# Redesigning a nanobody against the ATP synthase epsilon chain

The target, the ATP synthase epsilon chain from Chloroflexota: MSFTLEIVTPERLTWSGEATALVLPTVDGEVGILPKHEPYVTVLGLGEGRITTKDGGVELLAIIGGFVQVRPDRVLVLAESADLAADLDLTAIEKAKAEAEQALAQVDQADPGAVATARAAMARALLHLNVAERRRRRG

The starting nanobody, numbered sequentially along the chain like the target: QVQLQESGGGLVQPGGSLRLSCAASGSSVRMFNAGWYRQAPGKQRELVAAIISSGRTIYADSVKGRFTISRDNAKNTVYLQMNSLKPEDTAVYYCTALVTLSLLHYWGQGTQVTVSS

This is the structural model for those sequences.
Amino acid sequence: MSFTLEIVTPERLTWSGEATALVLPTVDGEVGILPKHEPYVTVLGLGEGRITTKDGGVELLAIIGGFVQVRPDRVLVLAESADLAADLDLTAIEKAKAEAEQALAQVDQADPGAVATARAAMARALLHLNVAERRRRRG
Amino acid sequence: QVQLQESGGGLVQPGGSLRLSCAASGSSVRMFNAGWYRQAPGKQRELVAAIISSGRTIYADSVKGRFTISRDNAKNTVYLQMNSLKPEDTAVYYCTALVTLSLLHYWGQGTQVTVSS
Repeated sequence: MSFTLEIVTPERLTWSGEATALVLPTVDGEVGILPKHEPYVTVLGLGEGRITTKDGGVELLAIIGGFVQVRPDRVLVLAESADLAADLDLTAIEKAKAEAEQALAQVDQADPGAVATARAAMARALLHLNVAERRRRRG
Repeated sequence: QVQLQESGGGLVQPGGSLRLSCAASGSSVRMFNAGWYRQAPGKQRELVAAIISSGRTIYADSVKGRFTISRDNAKNTVYLQMNSLKPEDTAVYYCTALVTLSLLHYWGQGTQVTVSS
């Protein structure tokens, strides 16, 4: 048994296909979605997502914010950012982390918008690193 | 400190319309994505509409075709246009948003919508 899954960001369709399970970070905690799940809509948090594909494979991804709409045979994830672990480049992530650290060290603490932007960049870099490392250890 | 403030609630007759607004307060605050929950007495809170920064939206089946969520990034404000209101839409409506400043999920205090003759 499977359901249709689409994971969409403002920039692209990150993933589309058939899945037998989906695990997402939500405001209610980590949620597992299986085929024929009752209708459900909620807010995504920041964290790791996991797709069990129809072929039995597992795809890991980094999810930053958004919403999910669940129907019995169809799931739509609208994320502000969603990146497959397989597409992450550890060298690029380490560079992004170093740049975020430098931005935090140099940010004007009297400018809360600049502080928040720098902190968001760090949080994104750390999430990507954790997801990429988890894929390596799993594989 | 980030605060979300809802407005636009009130009493309306069945078949009527209301427009809710949700504004984020604070300098340099930007809503990353946003949604509207509602909670009727004795019921669990339900998400009725959501929008991400690209303008993509989702709706609960109970409001699809009647409610429209939209945003104005320049005003840092999200709207819920509610048309063809029914008594079943009576609830406190809460705005929620993931705010880029902290990647934290924020909630407003709610605005009452009452649909009654």

Every structure and every effect on binding described here is predicted by computation, and none has been measured.

1. Q: What does S27R do in the binder's CDR1? A: Predicted affinity stays about the same. Neither serine nor arginine makes a lasting contact with the target, so the added charge has no evident partner. Elsewhere, binder L103 picks up target A123, to no clear benefit. The starting design remains the baseline.

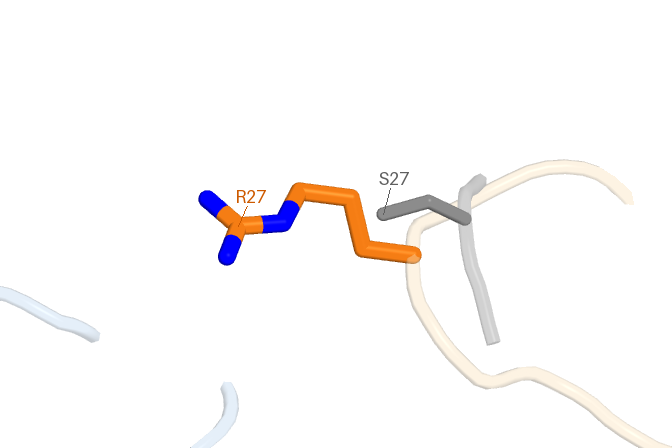
Close-up of S27R, with the old binder laid onto the new pose, the old side chain gray and the new one orange; target residues, blue in these close-ups, are too distant to be drawn here. Dashes in these pictures mark polar contacts in a single prediction; the text follows the consensus of the predictions, so the two can differ.

2. Q: How does A50N fare in CDR2? A: It is predicted to diminish binding sharply. Binder A50 rests against F67 on a target strand, whereas the asparagine variant has no reliable docked arrangement. A larger, polar amide probably fits poorly against that aromatic ring. Alanine stays.

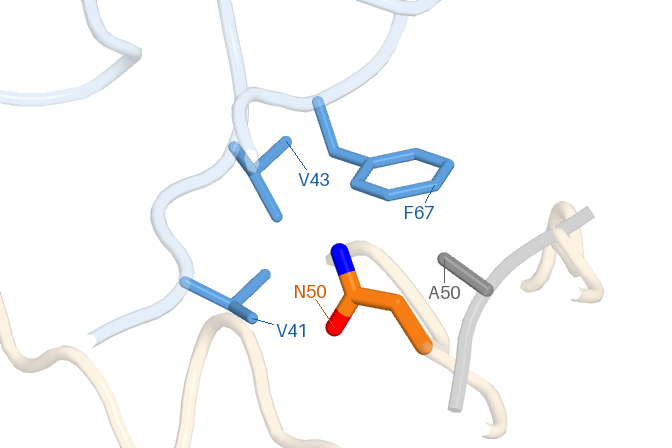
A50N with target V41, V43 and F67.

3. Q: What happens with L103Y in CDR3? A: The variant is predicted to bind about as well as the baseline. Leucine lies against target L46 and the helix residue A120, while tyrosine keeps L46 and trades A120 for I64. One hydrophobic contact seems to be worth another here, and leucine is retained.

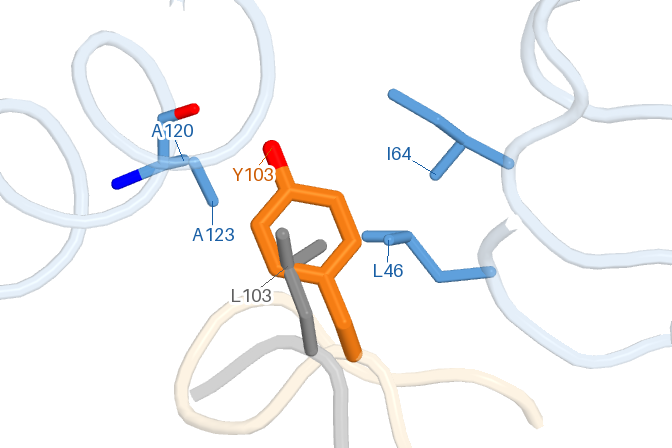
L103Y with target L46, I64, A120 and A123.

4. Q: What comes of N33K/T57H, in CDR1 and CDR2? A: Predicted affinity falls steeply. In the baseline, binder N33 touches target F67 and binder T57 only grazes target L78. The variant cannot be placed with confidence. A long, charged lysine at the more engaged position is a plausible cause, but the substitutions are not tested separately. Neither is kept.

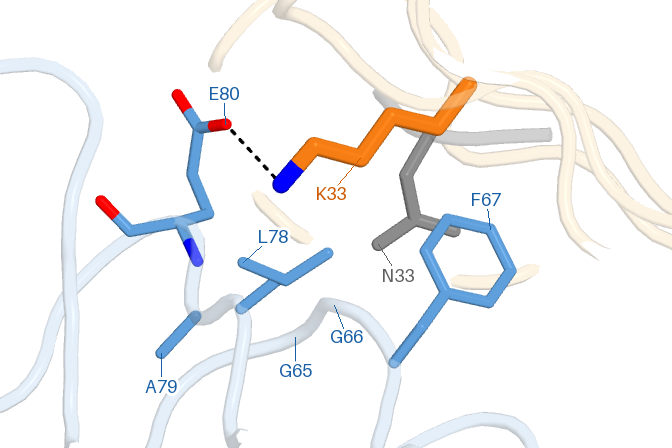
N33K with target G65, G66, F67, L78, A79 and E80.

5. Q: What is the effect of F32Y/I58Y/T100V/L101E, spread over all three CDRs? A: The modelled interface improves. Where binder F32 only brushed target E80, tyrosine lies against it and hydrogen-bonds to target R124. Binder Y58 keeps isoleucine's contacts with target V41, F67 and Q69 but loses L78. In CDR3, where neither old residue made steady contact, V100 skims target A120 and E101 forms a backbone-to-backbone hydrogen bond with target T117, a bond that does not use its charge.

Other residues shift too: binder N33 gains hydrogen bonds with target G66 and E80, binder Y37 gains one with target T42, and binder I52 leaves target P10. No single substitution can take the credit, and all four enter the baseline.

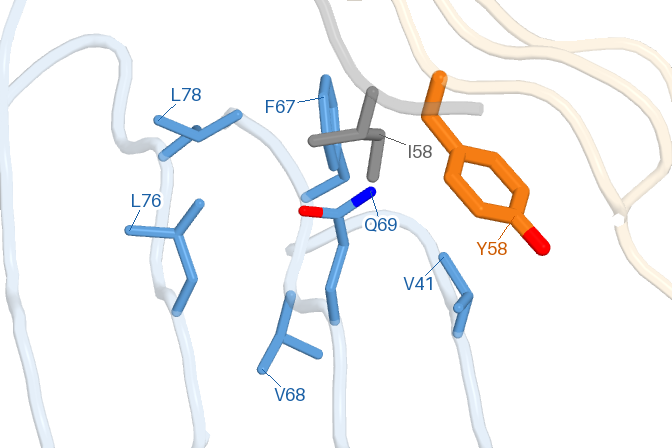
I58Y with target V41, F67, V68, Q69, L76 and L78.

6. Q: How does the design respond to N33R? A: It is expected to be a far weaker binder. The CDR1 asparagine nestles against the target loop at G65 and G66, hydrogen-bonding to the G66 backbone and, through its own backbone, to target E80. Arginine leaves no dependable model of the complex. Although E80 offers an opposite charge, the site is probably too cramped for so long a side chain. The baseline is unchanged.

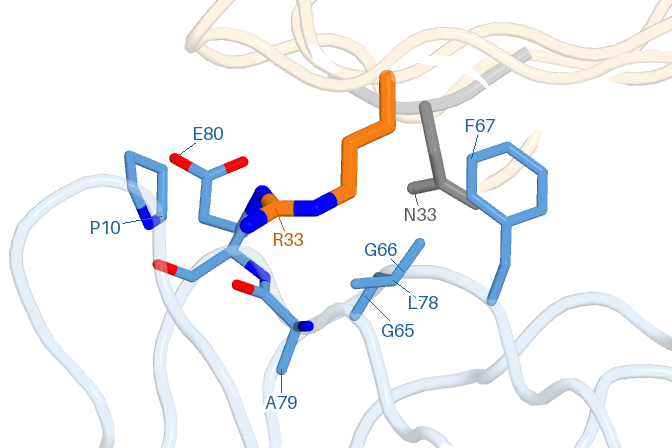
N33R with target P10, G65, G66, F67, L78, A79 and E80.

7. Q: How does the design respond to N33T? A: Predicted affinity rises. Threonine preserves asparagine's hydrogen bonds, adds another to target E80 and exchanges contact with target G65 for V43. Its compact, branched side chain seems well matched to the site, offering a hydroxyl to polar partners and a methyl group to the valine. T33 joins the baseline.

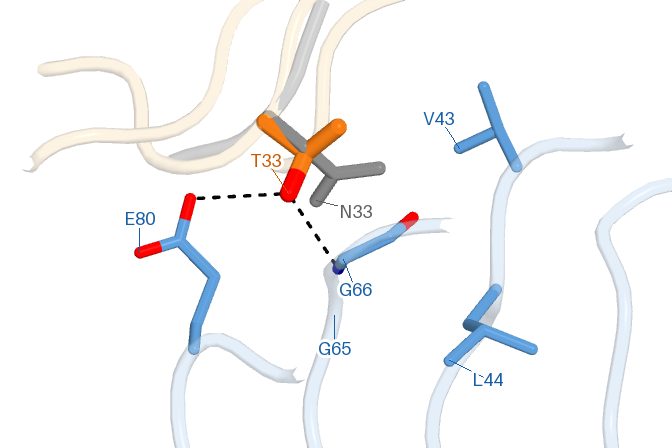
N33T with target V43, L44, G65, G66 and E80.

8. Q: What does I52M/H105S do, in CDR2 and CDR3? A: Predicted affinity hardly moves. Methionine keeps isoleucine's contacts with target G66, F67 and E80 and also reaches P10, L78 and A79. Serine stays against target V27 but lacks histidine's hydrogen bond to the target L44 backbone. Binder Y32, E101 and L103 also gain contacts. The gains and the loss may cancel, or may each matter little. The pair is set aside.

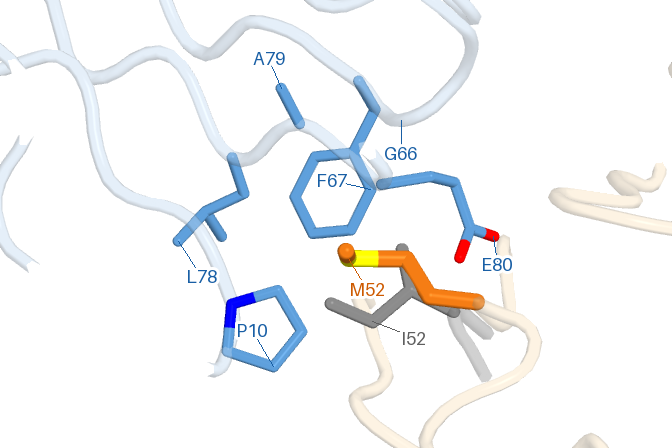
I52M with target P10, G66, F67, L78, A79 and E80.

9. Q: What about T33S/I52M? A: The modelled interface deteriorates badly. Of threonine's contacts, serine retains only the backbone hydrogen bond to target E80. Methionine again spreads toward target P10, L78 and A79, though it now misses G66. Binder H105 gains target V43, but the framework loosens: Y37 loses its bond to the target V43 backbone, and L47 leaves target T42 and V43. Since I52M is tolerated in trial 8, the likelier cause is T33S, whose missing methyl group may help seat the loop. The baseline stands.

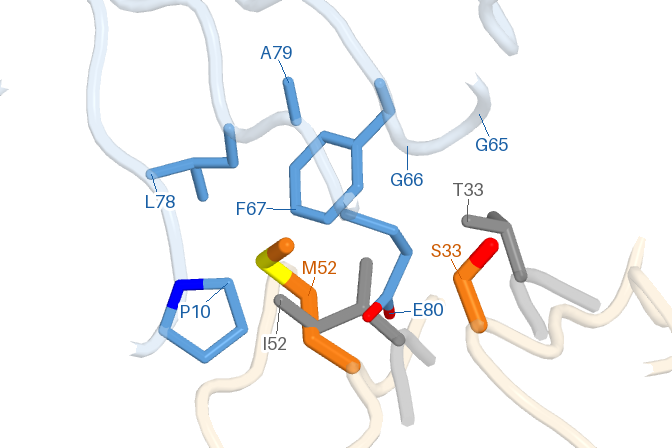
I52M and T33S with target P10, G65, G66, F67, L78, A79 and E80.

10. Q: Where does T33Y/R56F lead? A: The pair is predicted to bind much worse. Binder T33 normally fits against target V43, G66 and E80, and R56 in CDR2 lies along target L78, but the variant yields no trustworthy complex. An oversized ring at position 33 would agree with the lysine and arginine results, although R56F may contribute. Both are dropped.

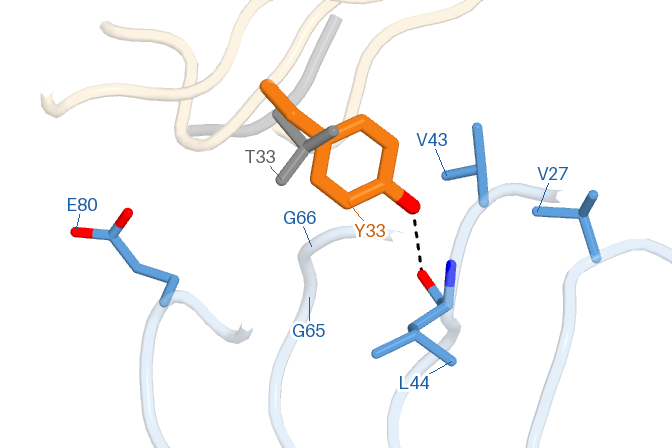
T33Y with target V27, V43, L44, G65, G66 and E80.

11. Q: How does I52T/S53T play out in CDR2? A: The modelled interface is about as good as before. Binder T52 holds on to target F67 and E80 but loses G66. T53 keeps serine's hydrogen bonds to target E80, as a conserved hydroxyl would suggest, and sits snugly against it. Binder R56 gains a bond to the target T9 backbone, while binder Y32 and E101 reach target I64 and A116, respectively. With no net advantage, I52 and S53 remain.

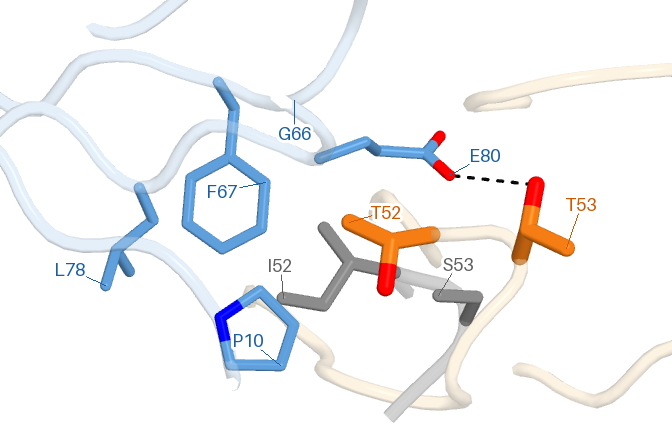
I52T and S53T with target P10, G66, F67, L78 and E80.

12. Q: What results from A50M/Y58R, also in CDR2? A: Predicted affinity falls a long way. Methionine adds target V43 to alanine's contact with F67, but arginine keeps only F67, giving up tyrosine's contacts with target V41 and Q69. Binder Y37 and L47 suffer the same losses as in trial 9. Extra bulk at 50 may prop the surfaces apart, or charge at 58 may suit this largely hydrophobic patch poorly. Neither substitution is carried forward.

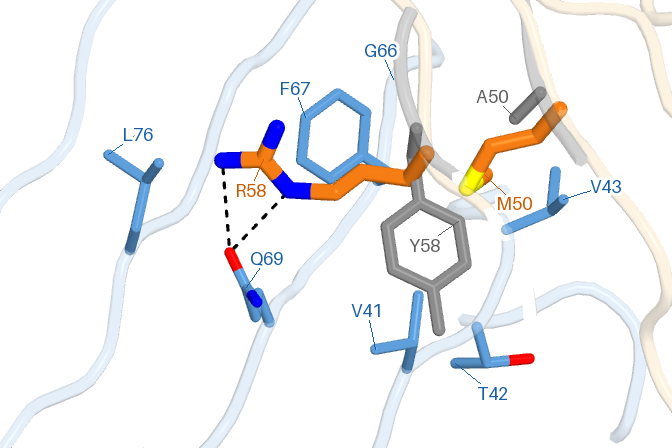
Y58R and A50M with target V41, T42, V43, G66, F67, Q69 and L76.

13. Q: What follows from Y32W/Y58I? A: Together they are predicted to boost binding. Tryptophan in CDR1 gives up tyrosine's hydrogen bond to target R124, stays against E80 and extends to I64. Position 58 returns to its original isoleucine, touching target V41, F67 and Q69 just as tyrosine does, and binder Y37 gains target V27. The broader ring covering a hydrophobic residue is an attractive explanation, though its effect is not isolated. This becomes the baseline.

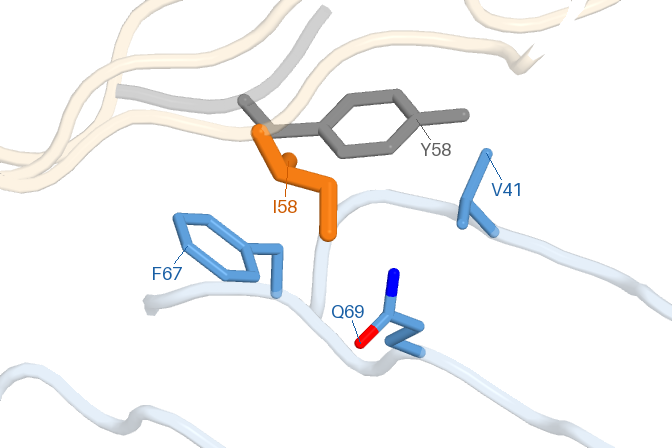
Y58I with target V41, F67 and Q69.

14. Q: What does W32E do? A: The variant is expected to be a weaker binder. Glutamate loses tryptophan's contact with target I64 and places a negative charge beside target E80. Lost hydrophobic cover and charge repulsion probably both count against it, so tryptophan stays.

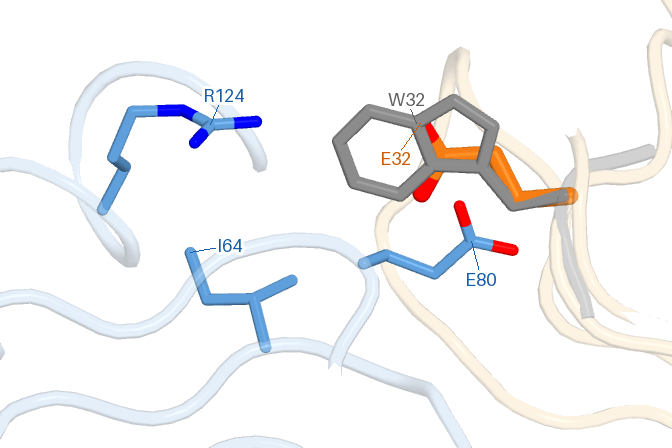
W32E with target I64, E80 and R124.

15. Q: How does A50D/E101K fare, in CDR2 and CDR3? A: It is predicted to diminish binding greatly. In the baseline, binder A50 lightly touches target V43 and F67, and binder E101 skims the helix at target A116, T117 and A120. The variant has no convincing bound arrangement. Burying aspartate beside hydrophobic residues would be costly and echoes A50N, but the charge reversal at 101 cannot be excluded. Neither is adopted.

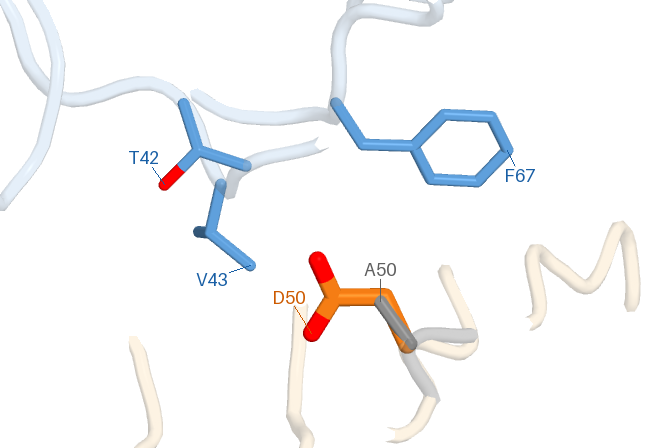
A50D, with the variant laid onto the earlier design's pose, beside target T42, V43 and F67.

The best design is that of trial 13, which differs from the start by F32W/N33T/T100V/L101E. It has a confidently modelled interface and is predicted to bind far better than the starting nanobody.

Its sequence: QVQLQESGGGLVQPGGSLRLSCAASGSSVRMWTAGWYRQAPGKQRELVAAIISSGRTIYADSVKGRFTISRDNAKNTVYLQMNSLKPEDTAVYYCTALVVESLLHYWGQGTQVTVSS

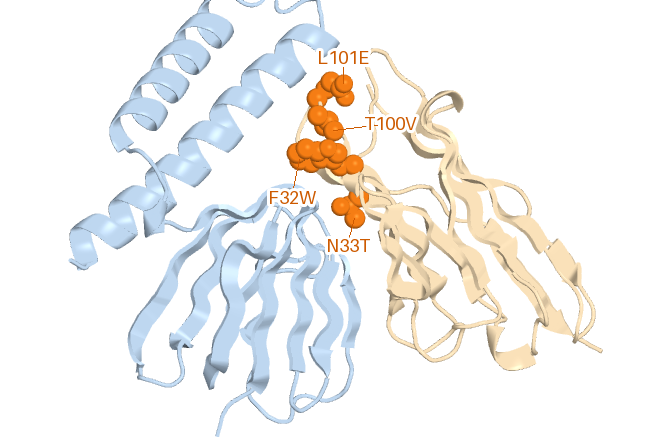
The whole final complex, with the target pale blue, the binder pale orange and the side chains that differ from the start as orange spheres.

So what does this target want from a binder? The predictions favor close hydrophobic cover of its strands, with hydrogen bonds around E80. Binder position 33 does best with threonine, which meets target V43, G66 and E80. Position 32 favors a large aromatic ring against target I64 and E80. Position 50 does best as a small alanine beside target F67, while isoleucine at 58 covers target V41, F67 and Q69, and a small hydroxyl-bearing residue at 53 bonds to target E80. Positions 52 and 103 appear more flexible, accommodating methionine or threonine and tyrosine, respectively.

The modelled interface also relies on residues never varied here. In the framework, Y37 and L47 cover target V41 to V43, W107 meets target V27, and R45 and D61 form salt bridges with target D28 and R71, respectively.

The predictions argue against an acidic residue at binder position 32, long or bulky side chains at 33 and polar ones at 50. Serine at 33, methionine at 50 and arginine at 58 also look unfavorable, though each is seen only alongside another substitution.